Side-chain requirements for a nanobody against a Bythopirellula helix-turn-helix protein

The site on this helix-turn-helix domain protein from Bythopirellula poses a problem of mixed chemistry. Exposed tryptophan and leucine side chains lie among arginines and asparagines, so a binder must cover nonpolar surface without leaving charges and amides short of partners. All structures and outcomes here are computed, and none has been tested by experiment.

Target sequence: MDIYSEDRITLNQLAKECSRNPSTIWRWHLNGVRGVKLETYVEGGCRFTSRQAHRRFQQRCTDAANGTSPQPKTSIQRERDIQRAEAELAEMGL

Starting nanobody: QVQLVESGGGLVQAGGSLTLSCVASGRTSSIVAEGWFRQAPGKEREFVAAIEVKERTTNYADSVKGRFTISRDDAKNTVYLQMNSLKPEETAVYYCAAYTSTDPGKEEDDKIYWGQGTQVTVSS

This is the structural model for those sequences.
């Protein structure tokens, strides 16, 4: 299902529903968490997401934190990525 | 790596206008989005507006739509917030924020940088 047909919400609405600082939701869109970005789209000059996109983001972040994504990295880089992901998942309440 | 300095705050009558400015310095080429947040006494910092540097998309809190306008001057590394029809409940410290890109190389600090804030006081 594409994001345009899903339940549209703004990033600010998502922040309210998650009881999160809006700055965190914007970071999920712009930088992501361990290479997983919140899916968004532009309509009428504004950025939107969806409730379904948020759930996909949560699942993918959980998978990345558990190390189920097969991506080659150095051992040092892997350790740093794990630490960053754990901190960022704590921001999301996961 | 990025420093932000806000200006333009002050005292204004309800219904009045102010323009806030935020000048970025340092590694400004890493900035991918900028925004404004505000914090009233005893309340959590809340989102006001954001602009994406590349795509120029803008987003506003529902409470300010139609009254506030965010814009950016790339040459000056400056983001502006034009605030019109100000209300007393918009009295707060306004903070500029900058979002930098992810760098998977040797420098891996993805950060939100904050300014020190500028006070806006709207009297009735």
């Amino acid at each position: 299902m594409d994001i345009y047909s899903e339940d549209r919400i703004t990033l600010n609405q998502l922040a309210k529903e998650c009881s999160r600082n809006p700055s965190t939701i914007w970071r999920w869109h712009l930088n992501g968490v361990r290479g997983v970005k919140l899916e968004t789209y532009v309509e009428g000059g504004c950025r939107f997401t969806s409730r379904q996109a948020h759930r996909r983001f949560q699942q993918r972040c959980t998978d990345a934190a558990n190390g189920t994504s097969p991506q080659p990295k150095t051992s040092i880089q892997r350790e740093r990525d794990i630490q960053r992901a754990e901190a960022e998942l704590a921001e999301m309440g996961l | 790596q990025v420093q932000l300095v806000e200006s333009g705050g002050g005292l204004v009558q309800a219904g009045g206008s102010l323009t806030l400015s935020c000048v970025a310095s340092g590694r400004t080429s890493s900035i991918v989005a900028e925004g404004w947040f505000r914090q009233a006494p005893g309340k959590e910092r809340e989102f006001v507006a954001a602009i994406e540097v590349k795509e120029r998309t803008t987003n506003y809190a529902d409470s300010v739509k139609g009254r506030f306008t965010i814009s950016r001057d790339d040459a000056k590394n400056t983001v502006y917030l034009q605030m019109n029809s100000l209300k007393p409940e918009e009295t707060a410290v306004y903070y500029c924020a900058a979002y930098t890109s992810t760098d998977p190389g040797k420098e891996e600090d993805d950060k939100i940088y904050w300014g020190q804030g500028t006070q806006v006081t709207v009297s009735s």

Numbering is sequential along each chain, without an antibody scheme. The nanobody's CDR1 and CDR3 loops and framework face a helical stretch of the target from Pro22 to Asn31, while CDR2 meets the target's Trp26 and its strand residues Val42 and Arg47. All mutations are in the nanobody. Each mutant is built on and compared with the template, the best design so far, which changes only where stated.

Thr57Val + Tyr99Phe + Thr102Ser is predicted to bind worse. In the template, Thr57 of CDR2 lies against target Val42 and Gly45, Tyr99 of CDR3 covers target Trp26 and Leu30, and Thr102 of CDR3 grazes target Asn31. The mutant loses two hydroxyls and a methyl, but has no reliable pose to show which matters.

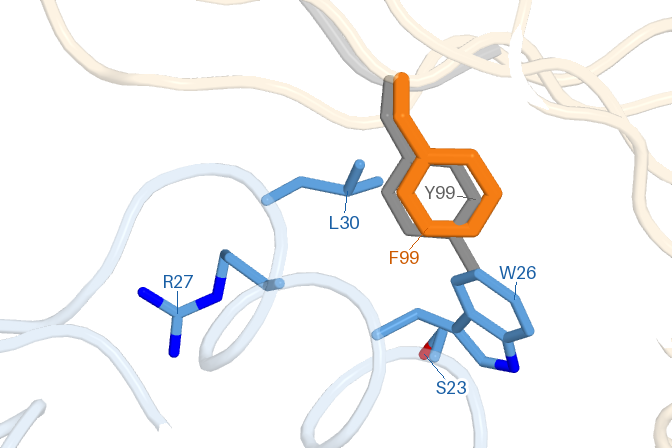
Tyr99Phe near target Trp26 and Leu30, with the old side chain gray, the new one orange and target residues blue. Throughout, dashed lines are the polar contacts of just the one model drawn; only those that persist from model to model count as bonds in the text.

Ala50Val + Thr57Ser + Asn59Glu, all in CDR2, leaves the modelled interaction about unchanged. Val50 keeps alanine's contact with target Trp26, and Ser57 touches target Val42 and Cys46. Asn59 packs against target Trp26 and Arg47 and hydrogen-bonds to the Arg47 backbone, whereas Glu59 bonds to target Thr10 and Asn12. The new bonds may offset the lost ones.

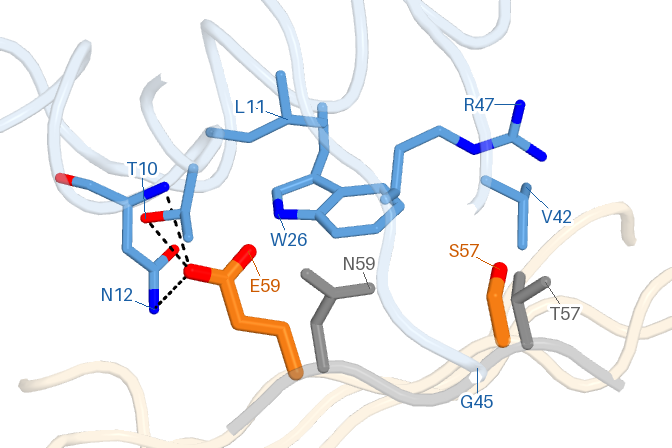
Asn59Glu and Thr57Ser with target Thr10, Asn12, Val42 and Arg47.

Val32Leu + Tyr99Ile + Ile112Phe is predicted to bind about equally well. Leu32 in CDR1 stays on target Leu30. In CDR3, Ile99 trades target Trp26 for Arg27, while Phe112 keeps target Ser23 but leaves Arg27. Some neighboring packing also disappears, yet these nonpolar exchanges appear tolerable together.

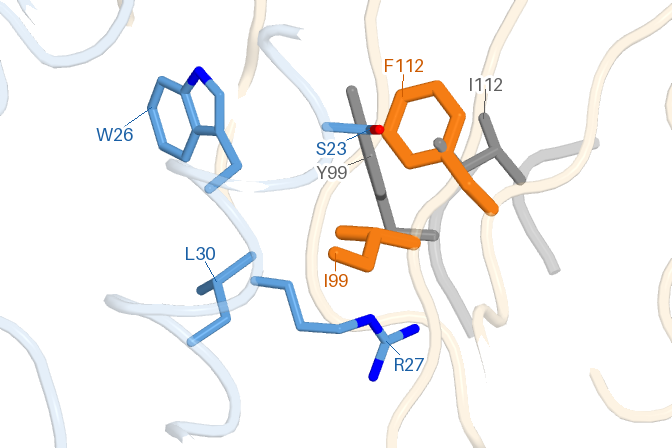
Tyr99Ile and Ile112Phe with target Ser23, Trp26, Arg27 and Leu30.

With Thr57Ala + Asn59Ile, the modelled interaction gets weaker. No dependable pose emerges. Alanine offers less surface to target Val42, and an isoleucine side chain cannot replace asparagine's hydrogen bond to the target's Arg47 backbone. Either loss could contribute.

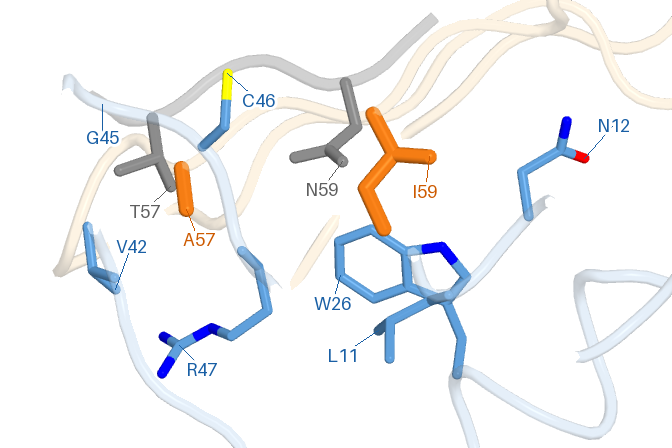
Asn59Ile and Thr57Ala with target Trp26, Val42 and Arg47.

Glu55Thr + Tyr99Phe is expected to be a weaker binder. Phe99 retains target Trp26 and Leu30 and adds Ser23, but Thr55 in CDR2 cannot form glutamate's salt bridge with target Arg47. Since the ring keeps its partners, the lost charge is the likelier cause.

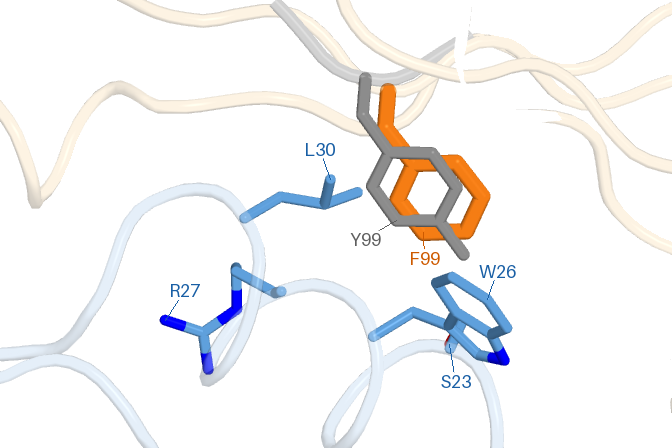
Tyr99Phe with target Ser23, Trp26 and Leu30.

Ala50Pro + Tyr99Lys + Ser101Gly is far less likely to bind, by the model, and has no trustworthy pose. Lysine would put a positive charge on the target's nonpolar patch, close to its Arg27. Proline may distort the start of CDR2, and glycine may loosen CDR3 near target Asn31.

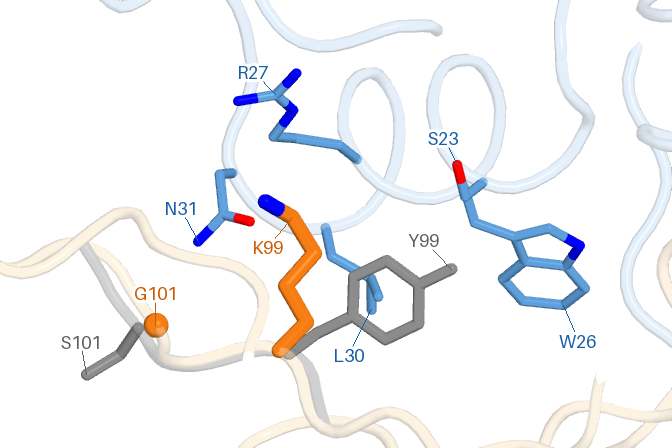
Tyr99Lys and Ser101Gly laid onto the template's pose, near target Trp26, Arg27, Leu30 and Asn31.

Ala50Val + Tyr99Phe + Asp110Tyr is predicted to stabilize the complex and becomes the template. Val50 brings more nonpolar bulk to target Trp26, and Phe99 spans target Ser23, Trp26 and Leu30. In CDR3, Tyr110 rests against target Asn31, which aspartate only brushes. Added packing plausibly explains the gain, although no mutation is isolated.

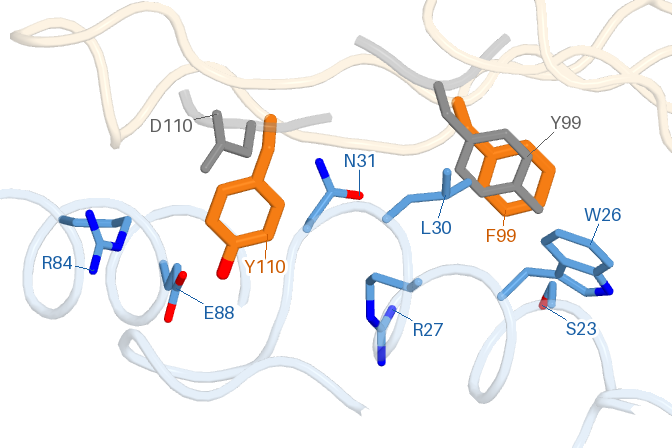
Tyr99Phe and Asp110Tyr with target Ser23, Trp26, Leu30 and Asn31.

Phe99Gln + Thr100Leu + Glu107Tyr, all in CDR3, is predicted to bind much worse. Its placement is uncertain, but glutamine puts a polar amide where the ring covers target Trp26 and Leu30. Thr100 bonds to target Asn31 through its backbone, so leucine would presumably disturb that bond only indirectly. Glu107 has no lasting target contact to lose.

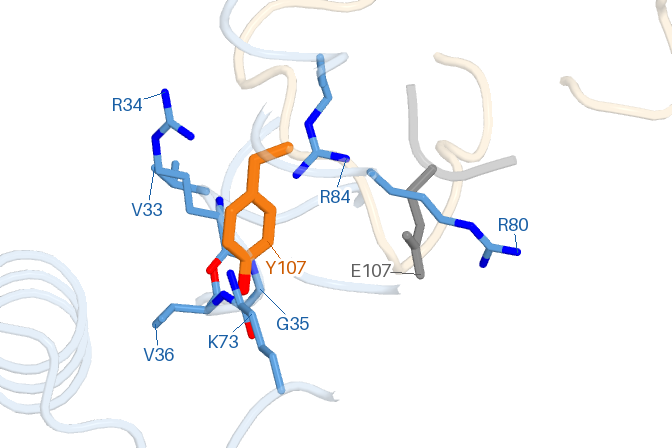
Glu107Tyr laid onto the template's pose, near target Arg34, Arg80 and Arg84.

Thr57Arg + Glu107Tyr is predicted to destabilize the complex greatly and gives no reliable pose. Arginine replaces a compact residue seated against target Val42, Gly45 and Cys46, and may be crowded there or repelled by target Arg47. Removing Glu107 also makes the binder more positive toward an arginine-rich site.

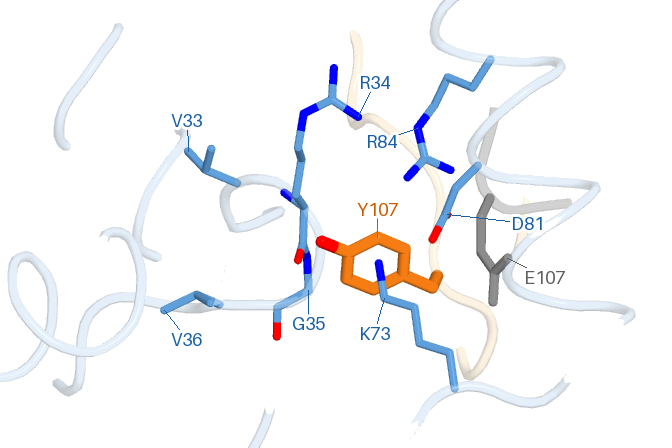
Glu107Tyr laid onto the template's pose, near target Arg34, Lys73 and Arg84.

For Glu52Lys + Glu55Asp + Glu108Tyr, the modelled interaction gets much weaker. Glu52 of CDR2 packs against target Trp26, hydrogen-bonds to target His29 and forms a salt bridge with target Arg47. Glu55 is only marginally in contact in this template, and Glu108 of CDR3 has no steady partner. Charge reversal at 52 is thus the likeliest cause, though no firm pose confirms it.

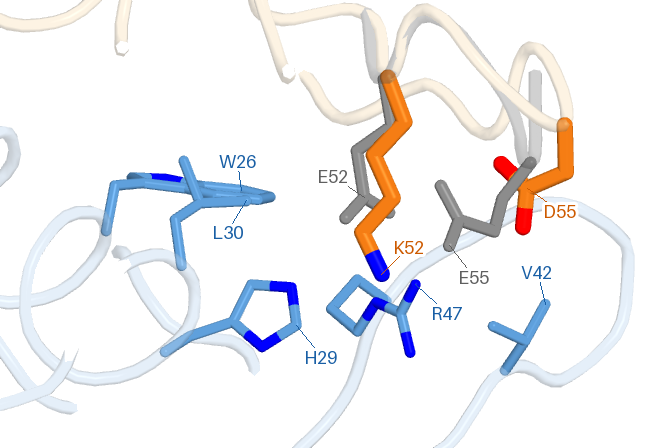
Glu52Lys and Glu55Asp laid onto the template's pose, near target Trp26, His29 and Arg47.

Glu52Tyr + Asn59Glu is expected to be a far weaker binder, again without a dependable pose. Asn59Glu was tolerated in an earlier combination that kept Glu52, which points toward the missing carboxylate at 52. Together, the mutations remove the template's salt bridge and hydrogen bond to target Arg47.

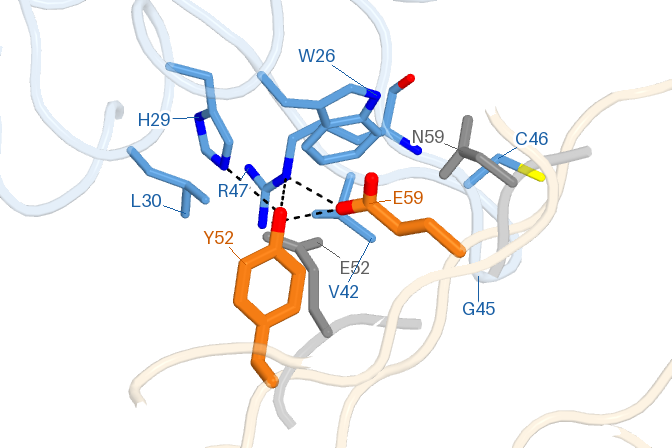
Glu52Tyr and Asn59Glu with target Trp26, His29 and Arg47.

Thr58Trp + Ser101His + Lys111His is much less likely to bind, by the model. Trp58 in CDR2 preserves the backbone-to-backbone hydrogen bond with target Gly45 and adds packing there. In CDR3, His101 still just grazes target Asn31, and position 111 stays out of steady contact. The contacts do not explain the decline.

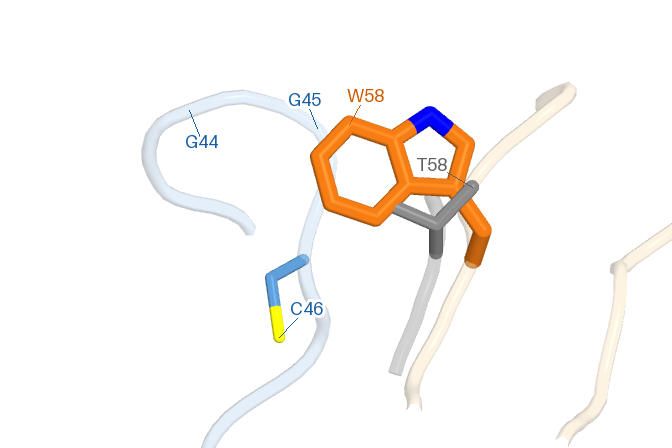
Thr58Trp with target Gly44, Gly45 and Cys46.

Glu52Pro + Tyr110Leu is predicted to bind far worse and cannot be placed reliably. Proline removes the carboxylate that serves target His29 and Arg47 and constrains the backbone, while leucine replaces the ring lying on target Asn31. The result fits a need for an acid at 52, without isolating it.

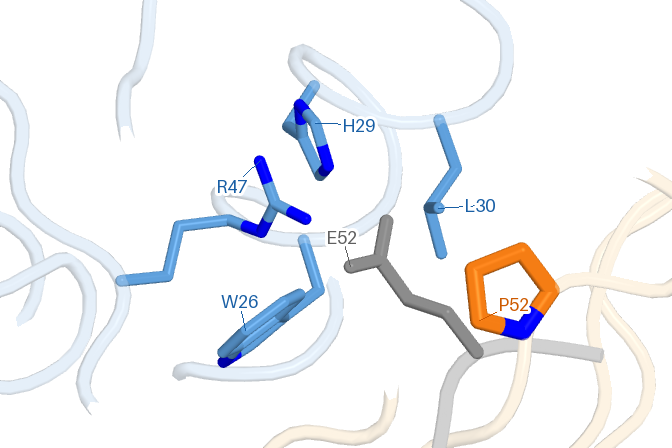
Glu52Pro with target Trp26, His29 and Arg47.

With Val32Leu + Val50Met, the modelled interaction gets stronger, and this mutant becomes the template. Leu32 keeps target Leu30, Met50 keeps target Trp26, and the binder's framework Phe47 regains a contact with Trp26 that it had at the start. The longer side chains probably fit these surfaces more closely. Leu32 also appeared in a neutral mutant, so its own share is uncertain.

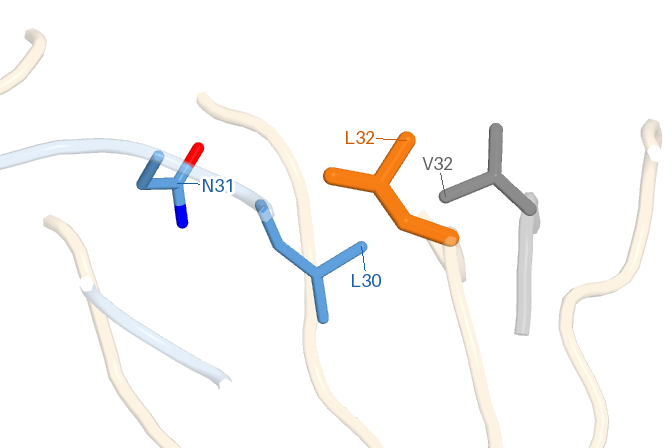
Val32Leu with target Leu30 and Asn31.

Pro104Leu + Lys106Tyr + Lys111Asp, all in CDR3, is expected to be a stronger binder and is carried forward as the template. Lys111 has no steady partner, whereas Asp111 forms a salt bridge with target Arg27. The pose shifts: Phe99 reaches Arg27 as Tyr110 leaves it, and the Thr102 backbone bonds to target Asn31. The new charge pair is a plausible cause, although Leu104 and Tyr106, which stay off the target, could reshape the loop.

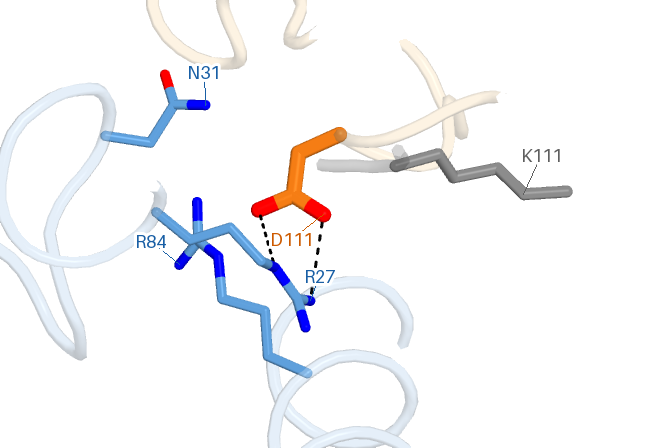
Lys111Asp near target Arg27 and Asn31, with the old binder laid onto the new pose.

Glu55Ser + Thr57Val is predicted to destabilize the complex. Position 55 remains at the fringe of target Arg47. In a shifted pose, Val57 keeps target Val42 and Cys46 but exchanges Gly45 for Arg47. Losing an acid and a hydroxyl beside this arginine may be unfavorable, and both mutations echo earlier mutants with weaker predicted binding.

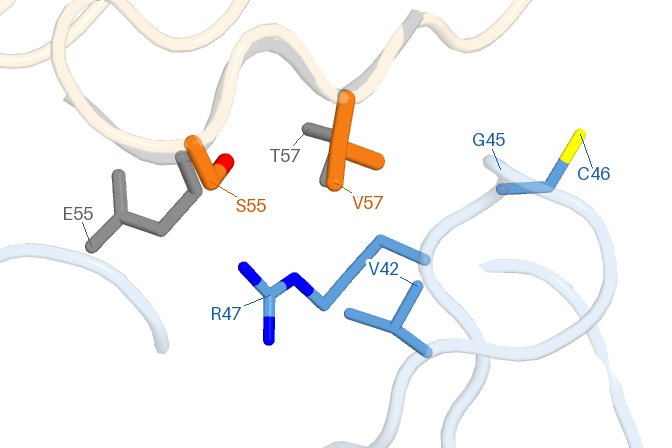
Glu55Ser and Thr57Val near target Val42, Cys46 and Arg47, with the old binder laid onto the new pose.

Met50Ala + Tyr106Ile + Ile112Asp is predicted to bind much worse. Asp112 turns a marginal contact into a salt bridge with target Arg27, but the pose moves and Phe99 loses that arginine. Ala50 still touches target Trp26 with a far smaller side chain, and Ile106 stays clear. An added salt bridge apparently cannot offset the other changes.

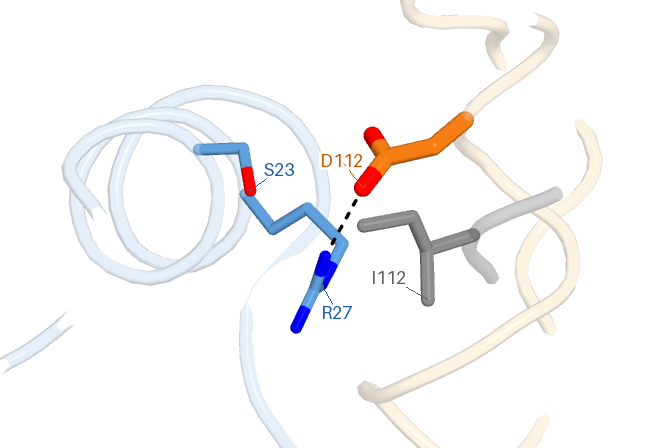
Ile112Asp with target Ser23 and Arg27.

Leu32Gly + Phe99Met makes the modelled interaction far weaker. As the pose shifts, both Gly32 and the binder's Ala33 lose target Leu30. Met99 retains target Ser23, Trp26 and Leu30 but not Arg27. Uncovering Leu30 on the CDR1 side probably contributes, as may the loss of the ring.

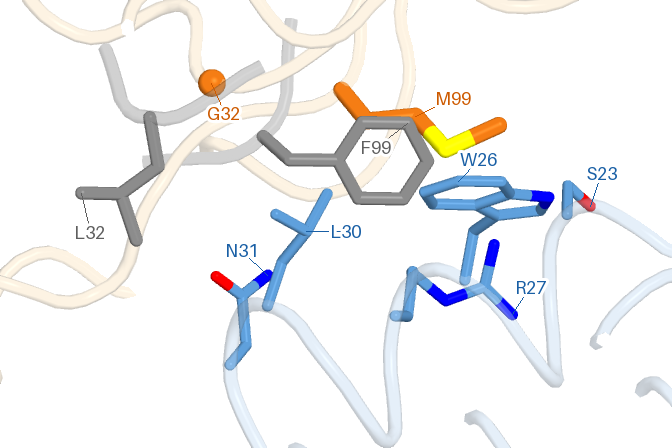
Leu32Gly and Phe99Met with target Trp26, Arg27 and Leu30.

Thr102Trp + Asp111Trp is less likely to bind, by the model. Trp102 gives up threonine's hydrogen bonds with target Asn31 and settles on target Ala85 and Glu86. Trp111 loses the salt bridge with target Arg27 and only skims Asn31, and the pose shifts. Bulk appears a poor substitute for these polar pairings.

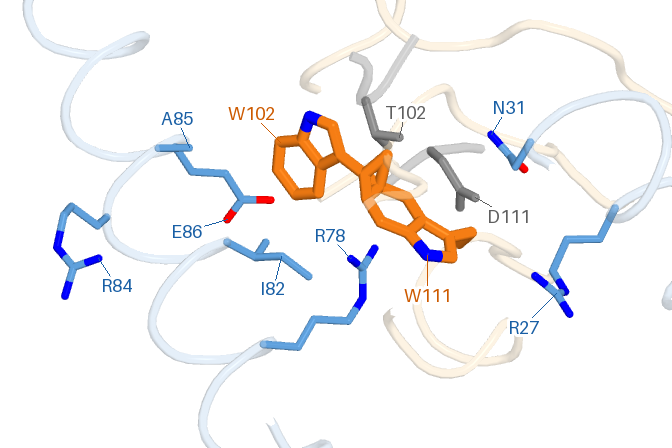
Thr102Trp and Asp111Trp with target Arg27, Asn31, Ala85 and Glu86.

The best design differs from the start by Val32Leu + Ala50Met + Tyr99Phe + Pro104Leu + Lys106Tyr + Asp110Tyr + Lys111Asp. It is predicted to bind far better than the starting nanobody, with a confidently modelled interface.

Final nanobody: QVQLVESGGGLVQAGGSLTLSCVASGRTSSILAEGWFRQAPGKEREFVAMIEVKERTTNYADSVKGRFTISRDDAKNTVYLQMNSLKPEETAVYYCAAFTSTDLGYEEDYDIYWGQGTQVTVSS

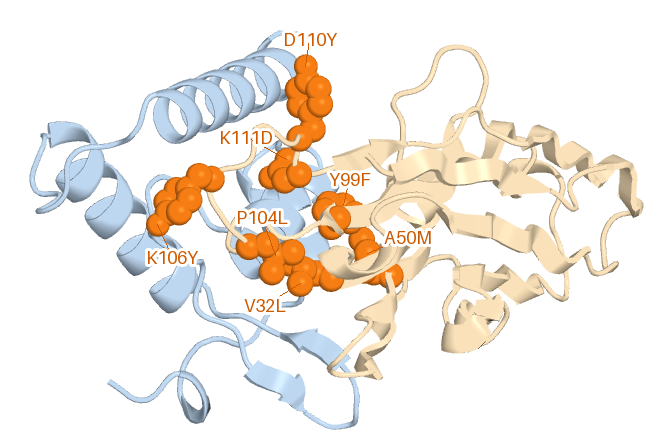
The final complex, with the target pale blue, the binder pale orange and side chains that differ from the start as orange spheres.

The predictions favor nonpolar cover for the target's Trp26 and Leu30, supplied by the binder's Leu32, Ala33, Met50 and Phe99, with framework Phe37 and Phe47 alongside. Around this core they favor an acid for each target arginine: Glu52 for Arg47 and Asp111 for Arg27. Compact polar residues complete the interface, with the binder's Thr57, Thr58 and Asn59 along the target's Val42 to Arg47 segment, and its Thr100 and Thr102 at target Asn31.

Because the mutations come in groups, these preferences remain inferences. The predictions argue against replacing Glu52, shrinking 32 or 50, putting lysine or glutamine at 99, making 57 nonpolar or positive, and trading hydrogen bonds or salt bridges at the rim for bulky rings.